# Mutating a minibinder against an Ancylostoma saposin B-type protein

The target is a saposin B-type domain-containing protein from Ancylostoma.

Target sequence: MQCTAKRMKVVYLIATFCLVYLANATRDCRLECFQAAQSYRNGKHDKVGNIEEYVMKDCEGFAKDLRYQCSKAVPLILTNADIKKTIEAWDTDSASSKDTEKRVKRFCKKACRKASQSK

Starting binder, the first baseline: MKLSRPELRAILLERADELMERRRRETGSSRSWSYEMREMIADRALDLADAAANGDPDAADVVSALLNQ

The predicted pose of the binder on its target:
Amino acid sequence: MQCTAKRMKVVYLIATFCLVYLANATRDCRLECFQAAQSYRNGKHDKVGNIEEYVMKDCEGFAKDLRYQCSKAVPLILTNADIKKTIEAWDTDSASSKDTEKRVKRFCKKACRKASQSK
Amino acid sequence: MKLSRPELRAILLERADELMERRRRETGSSRSWSYEMREMIADRALDLADAAANGDPDAADVVSALLNQ
Repeated sequence: MQCTAKRMKVVYLIATFCLVYLANATRDCRLECFQAAQSYRNGKHDKVGNIEEYVMKDCEGFAKDLRYQCSKAVPLILTNADIKKTIEAWDTDSASSKDTEKRVKRFCKKACRKASQSK
Repeated sequence: MKLSRPELRAILLERADELMERRRRETGSSRSWSYEMREMIADRALDLADAAANGDPDAADVVSALLNQ
């Protein structure tokens, strides 16, 4: 009885810590991914020569103030053709801009969750 | 007297706006950032403030830099 109760408390504390840690890690990744998506939008709109370098350098600019993990977040955007197409359509109609924003946020939520699982 | 969490968040929202505008100027972008970026940055800064209160010096440096930019 006492051993079982002590083990349940330890498992609860470990599970609670893991849930808090995973929630914080995915929240950080989602911000970084969403910012990278907007950097991609901006670079494509401005027709920068090397979009991959532009997005990474822009992320590193934020990292100076917010301590991003750009090497993990930026590839979530740059290696996905479907999300890049979605982002390129982001500026075609101001009325649809909120819908595109929601789709990018949903992508980042899913991509960050998947990335934390596969490590 | 310590700031309440909502009071700190309000300050961090303003600082997030300033950071985003600085980044836009420095990159020369013709597009602004989405409005939701400011809230996401402020929420991350609140999480870092919690970590700083628990003794994480790297988190404390980030929060201090954002508050004093």

Every structure and effect on binding described here comes from computation, not experiment.

## T27S

Problem: What is the expected binding outcome of T27S?

Solution: Probably improved binding, so this mutant becomes the baseline. On binder helix 1, threonine and serine alike only graze target Y54 and D58. Binder R31 gains contact with target N42, but the contacts do not clearly explain why removing a methyl group helps.

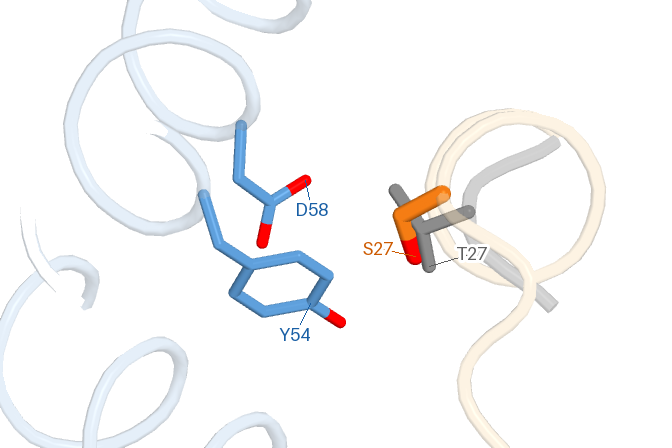
T27S beside target Y54 and D58, with the old side chain gray, the new one orange and target residues blue. Throughout, dashed lines are the polar contacts of just the one model drawn; some don't hold up in repeat predictions, and the text doesn't count them.

## W33P/E36I

Problem: Does W33P/E36I reduce the binder's predicted affinity for the target?

Solution: Yes, predicted affinity seems to decrease, and the baseline stays. In the binder's loop, W33 lies against target Q35, Q38, D58 and F62, whereas proline finds no lasting partner. On helix 2, I36 touches target F34 and E101 but gives up the salt bridge to K105. Binder S34 also loses its hydrogen bonds to target Q38. Either mutation could be responsible.

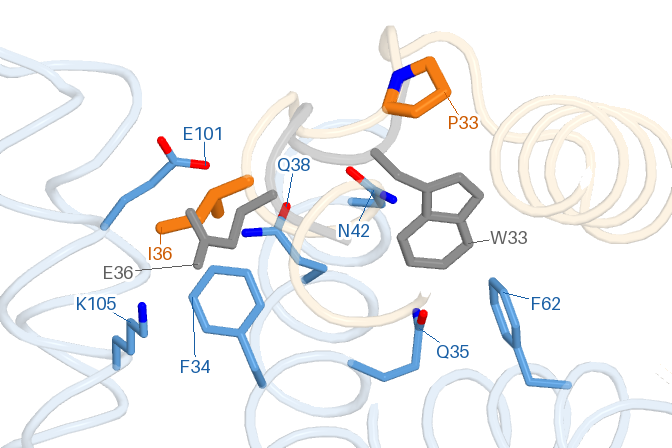
W33P/E36I with target F34, Q35, Q38, F62, E101 and K105.

## I11V/R15K

Problem: In the computational model, does I11V/R15K tighten or loosen the complex?

Solution: It tightens the modelled complex, and both mutations are kept. Neither helix 1 position steadily touches the target, before or after. Binder R44 gains a hydrogen bond to the backbone of target L66, suggesting an indirect effect.

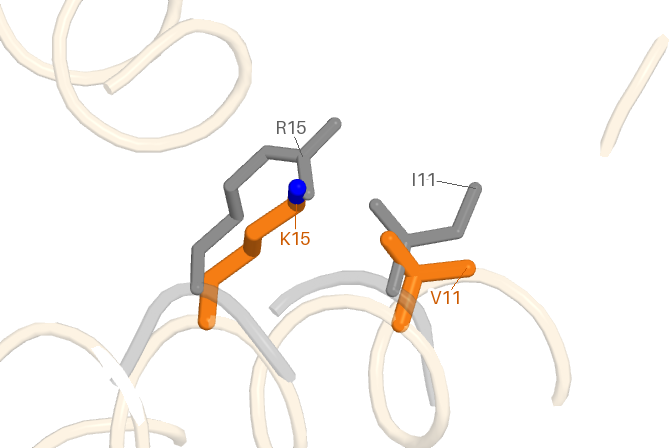
I11V/R15K, with no target residue near enough to draw.

## D47S/A60D

Problem: How does D47S/A60D rate as a modification to predicted binding?

Solution: Harmful, most likely, so it is dropped. Serine on binder helix 2 cannot replace aspartate's salt bridge to target R27, and binder R44 loses its hydrogen bond to target L66. Position 60, on helix 3, has no steady partner either way. The lost charge pair may matter, but its effect is not isolated.

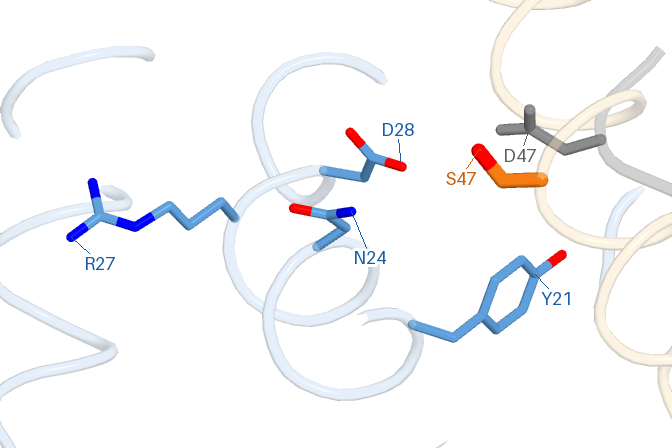
D47S near target Y21, N24, R27 and D28.

## R44A

Problem: What is the expected binding outcome of R44A?

Solution: Probably greatly diminished binding; the baseline stands. From helix 2, binder R44 rests on target D28 and L31, pairs with the charge of D28, and hydrogen-bonds to the backbone of L66 and R67. With alanine, the binder cannot be placed reliably. This single mutation suggests that position 44 is an anchor for which a methyl group is too small.

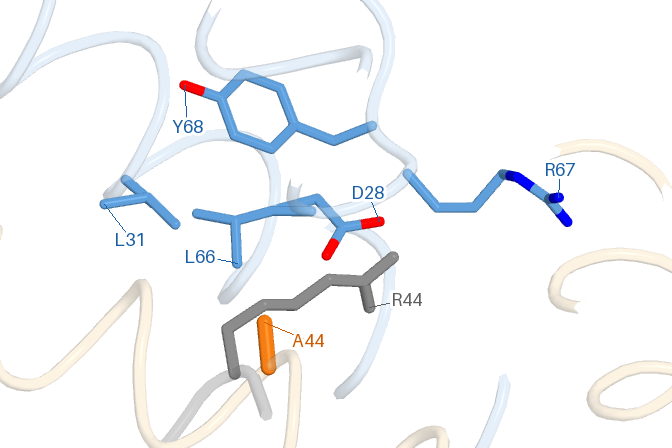
R44A, overlaid on the baseline's pose, with target D28, L31, L66, R67 and Y68.

## K2P/R44Y

Problem: Does K2P/R44Y reduce the binder's computed affinity?

Solution: No, computed affinity seems to increase, making this the baseline. Binder Y44 forfeits the salt bridge to target D28 and the bond to R67, but lies against R27, D28, L31 and L66 and still hydrogen-bonds to the L66 backbone. Bulk with a hydrogen-bond donor may therefore matter more than charge. Binder position 2 stays off the interface, though its contribution cannot be excluded.

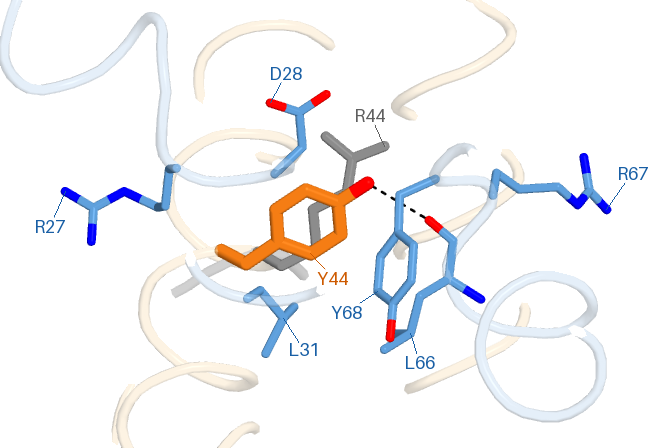
R44Y among target R27, D28, L31, L66, R67 and Y68.

## R31S/D47S

Problem: In the model, does R31S/D47S tighten or loosen the complex?

Solution: Neither; modelled binding is about the same, and the baseline is retained. The binder loses salt bridges from loop residue R31 to target D91 and from D47 to target R27. New hydrogen bonds, from binder S31 to target H45 and binder S29 to target D46, may compensate.

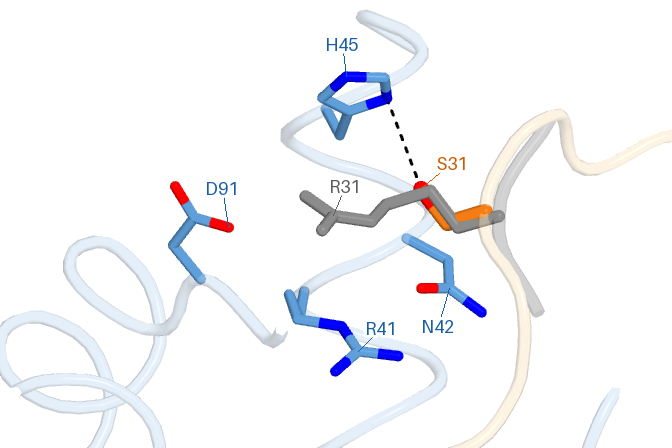
R31S with target R41, N42, H45 and D91.

## R31A/M37F

Problem: How does R31A/M37F rate for predicted binding?

Solution: Neutral, most likely, and it is not adopted. Binder A31 touches target N42 and H45 but loses the D91 salt bridge. On helix 2, F37 keeps methionine's contacts with target L31, F34, Q35 and F62 and adds Q38. This largely hydrophobic patch apparently has room for a ring.

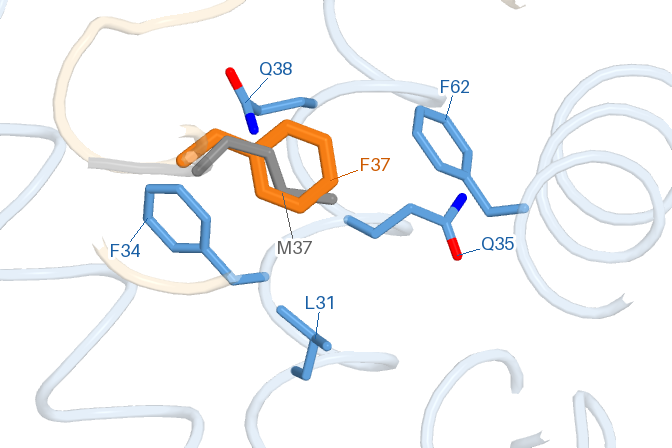
M37F against target L31, F34, Q35, Q38 and F62.

## R31K/E36Y

Problem: What is the expected binding outcome of R31K/E36Y?

Solution: Probably little change, so the baseline stays. Binder K31 preserves the positive charge and the salt bridge to target D91. Binder Y36 still touches target F34, shedding both glutamate's attraction to K105 and its repulsion from E101. Those changes may offset each other.

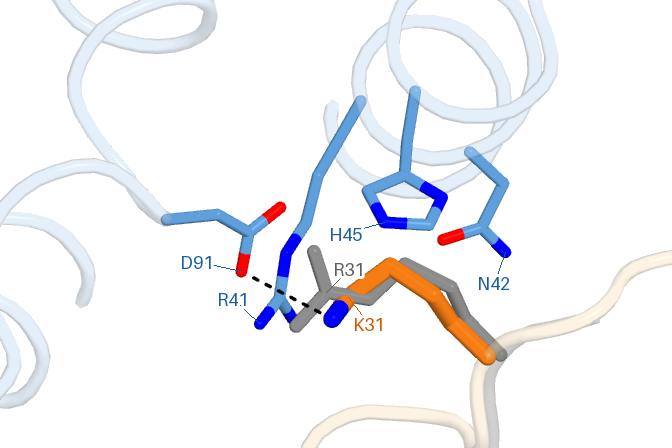
R31K beside target R41, N42, H45 and D91.

## W33P/D61E

Problem: Does W33P/D61E reduce the binder's predicted affinity?

Solution: No, predicted affinity seems to rise, and both mutations join the baseline. Binder P33 keeps tryptophan's contact with target Q38 but not D58 or F62. On helix 3, the longer E61 reaches a salt bridge with target R67 that aspartate does not make. W33P fares worse alongside E36I, so the partner mutation or the changed baseline probably matters.

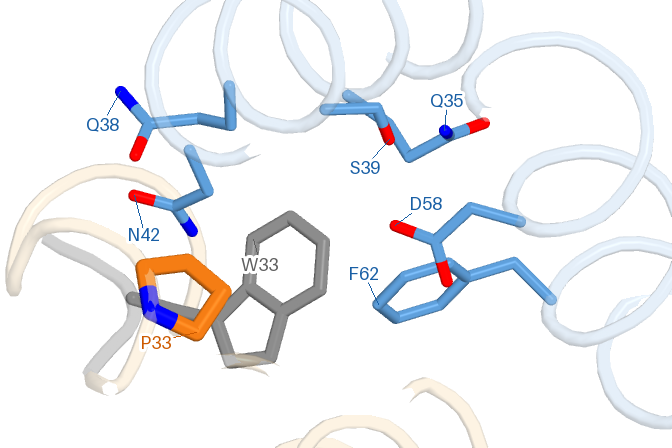
W33P with target Q35, Q38, D58 and F62.

## R22K/S27T

Problem: In the model, does R22K/S27T tighten or loosen the complex?

Solution: It loosens the modelled complex and is discarded. On helix 1, K22 retains the salt bridge to target D65, while T27 sits more firmly on target Y54 and D58. However, binder R31 loses its bonds to target N42 and D91, and binder S34 its backbone hydrogen bond to target Q38. Together with T27S, this suggests that threonine suits the neighbouring loop less well.

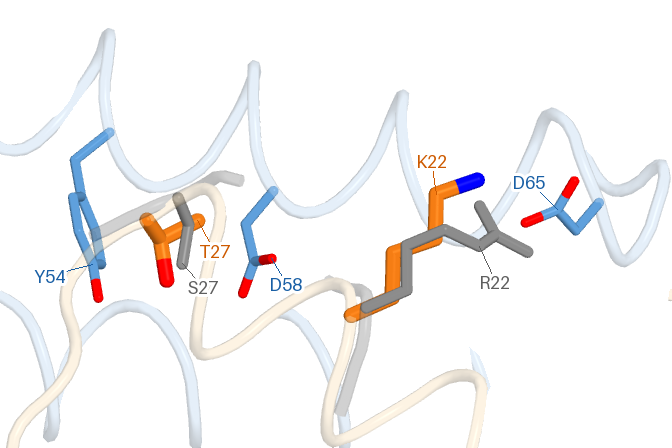
R22K/S27T near target Y54, D58 and D65.

## E36M/V62L

Problem: How does E36M/V62L rate for computed binding?

Solution: Very harmful, most likely; the baseline holds. Binder M36 keeps glutamate's neighbours but cannot form its salt bridge to target K105. On helix 3, V62 touches target L66 and R67, whereas leucine touches only R67. Binder M37 also leaves target Q38 and F62. Since R31K/E36Y tolerates losing the same salt bridge, disturbed packing may be the larger cost.

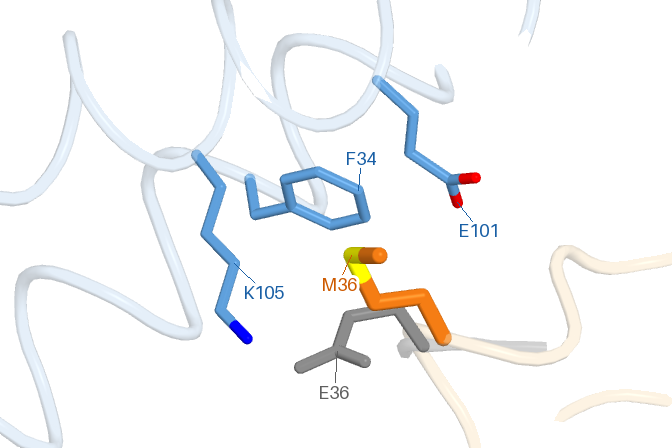
E36M with target F34, E101 and K105.

## G28Y/S29I

Problem: What is the expected binding outcome of G28Y/S29I?

Solution: Probably diminished binding, so neither mutation is kept. In the binder's loop, Y28 merely brushes target D46, as glycine does. I29 settles on target N42, which serine only skims. Binder R31 loses its bonds to target N42 and D91, and binder S34 its backbone bond to target Q38. The bulkier residues may distort the loop.

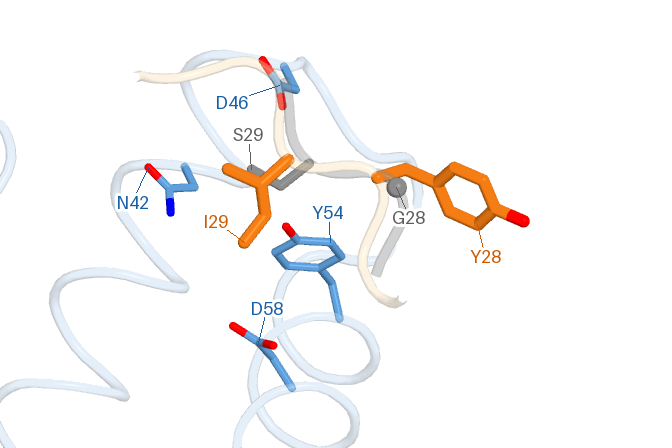
G28Y/S29I near target N42, D46, Y54 and D58.

## S30D/I41V

Problem: Does S30D/I41V reduce the binder's modelled affinity?

Solution: Yes, modelled affinity seems to fall, and the baseline remains. Binder loop residue S30 hydrogen-bonds to target H45 and D46; aspartate holds neither, perhaps because D46 repels it. On helix 2, shortening I41 to valine preserves contact with target L66 but loses L31. Both losses could contribute.

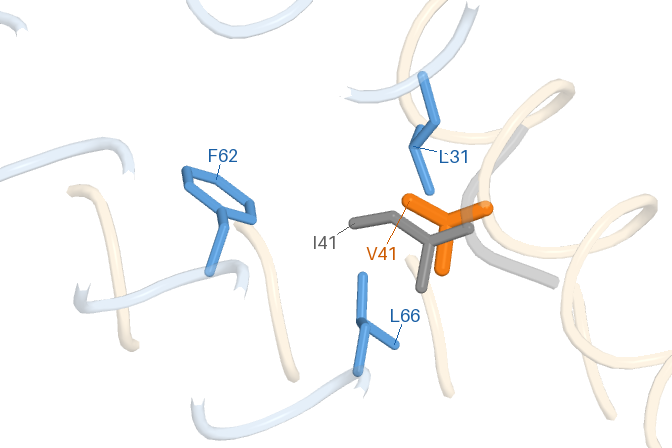
I41V beside target L31, F62 and L66.

## E36H/Y44F

Problem: In the model, does E36H/Y44F tighten or loosen the complex?

Solution: It loosens the modelled complex greatly and is set aside. Binder H36 touches target E101 but no longer F34 or K105. Lacking tyrosine's hydroxyl, binder F44 cannot hydrogen-bond to the backbone of target L66, and it also loses R27. This fits a need for a donor at position 44, although E36H may share the blame.

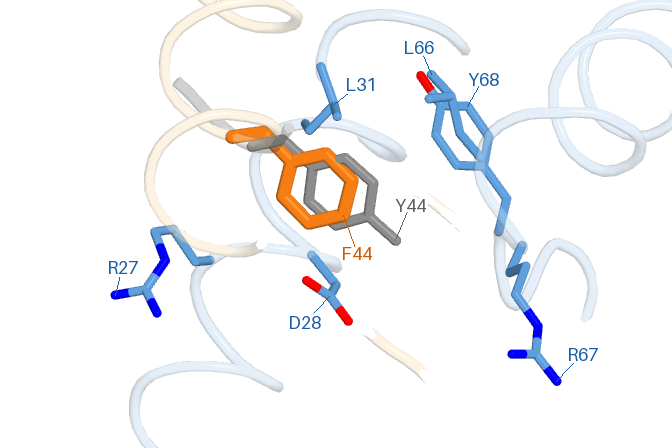
Y44F among target R27, D28, L31, L66, R67 and Y68.

## L19V/S27R

Problem: How does L19V/S27R rate for predicted binding?

Solution: Harmful, most likely, leaving the baseline in place. On helix 1, the shorter V19 keeps target F62 and D65 but loses L66. Binder R27 forms a salt bridge with target D58, which serine only grazes. Yet binder S30 loses its hydrogen bonds to target D46, and binder S34 its backbone bond to target Q38. These losses apparently outweigh the new charge pair.

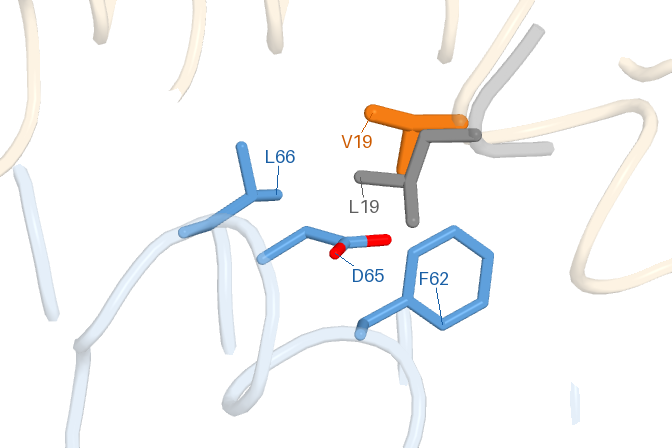
L19V against target F62, D65 and L66.

## The resulting design

The best design carries K2P/I11V/R15K/T27S/W33P/R44Y/D61E. It is predicted to bind far better than the start, with a confidently modelled interface.

Final sequence: MPLSRPELRAVLLEKADELMERRRRESGSSRSPSYEMREMIADYALDLADAAANGDPDAAEVVSALLNQ

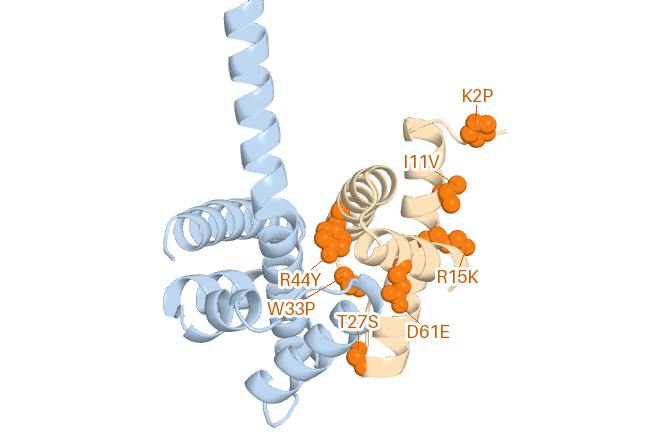
The final complex, with the target pale blue, the binder pale orange and the mutated side chains as orange spheres.

## What does this target want from a binder?

The predictions favor a large side chain at binder position 44 that covers target L31 and donates a hydrogen bond to the L66 backbone, as tyrosine and arginine do. They also favor hydrophobic binder residues L19, M37, M40, I41 and V62 over target L31, F34, F62 and L66.

Around this core, the best design pairs binder R22 and R23 with target D65 and D58, and binder E36, D47 and E61 with target K105, R27 and R67. Not every salt bridge appears essential: those from binder positions 31, 36 and 47 disappear in some neutral mutants. Serine is favored at binder position 27, and in the loop at 30 and 34, where it hydrogen-bonds to target H45, D46 and Q38. Loss of the S34 backbone bond to target Q38 repeatedly accompanies weaker predicted binding.

The clearest thing to avoid is alanine at binder position 44. Less certainly, because they come paired with other mutations, the predictions discourage removing the hydroxyl at 44, shortening 19 or 41, enlarging 62, adding bulk at 28 and 29, and placing an acid at 30.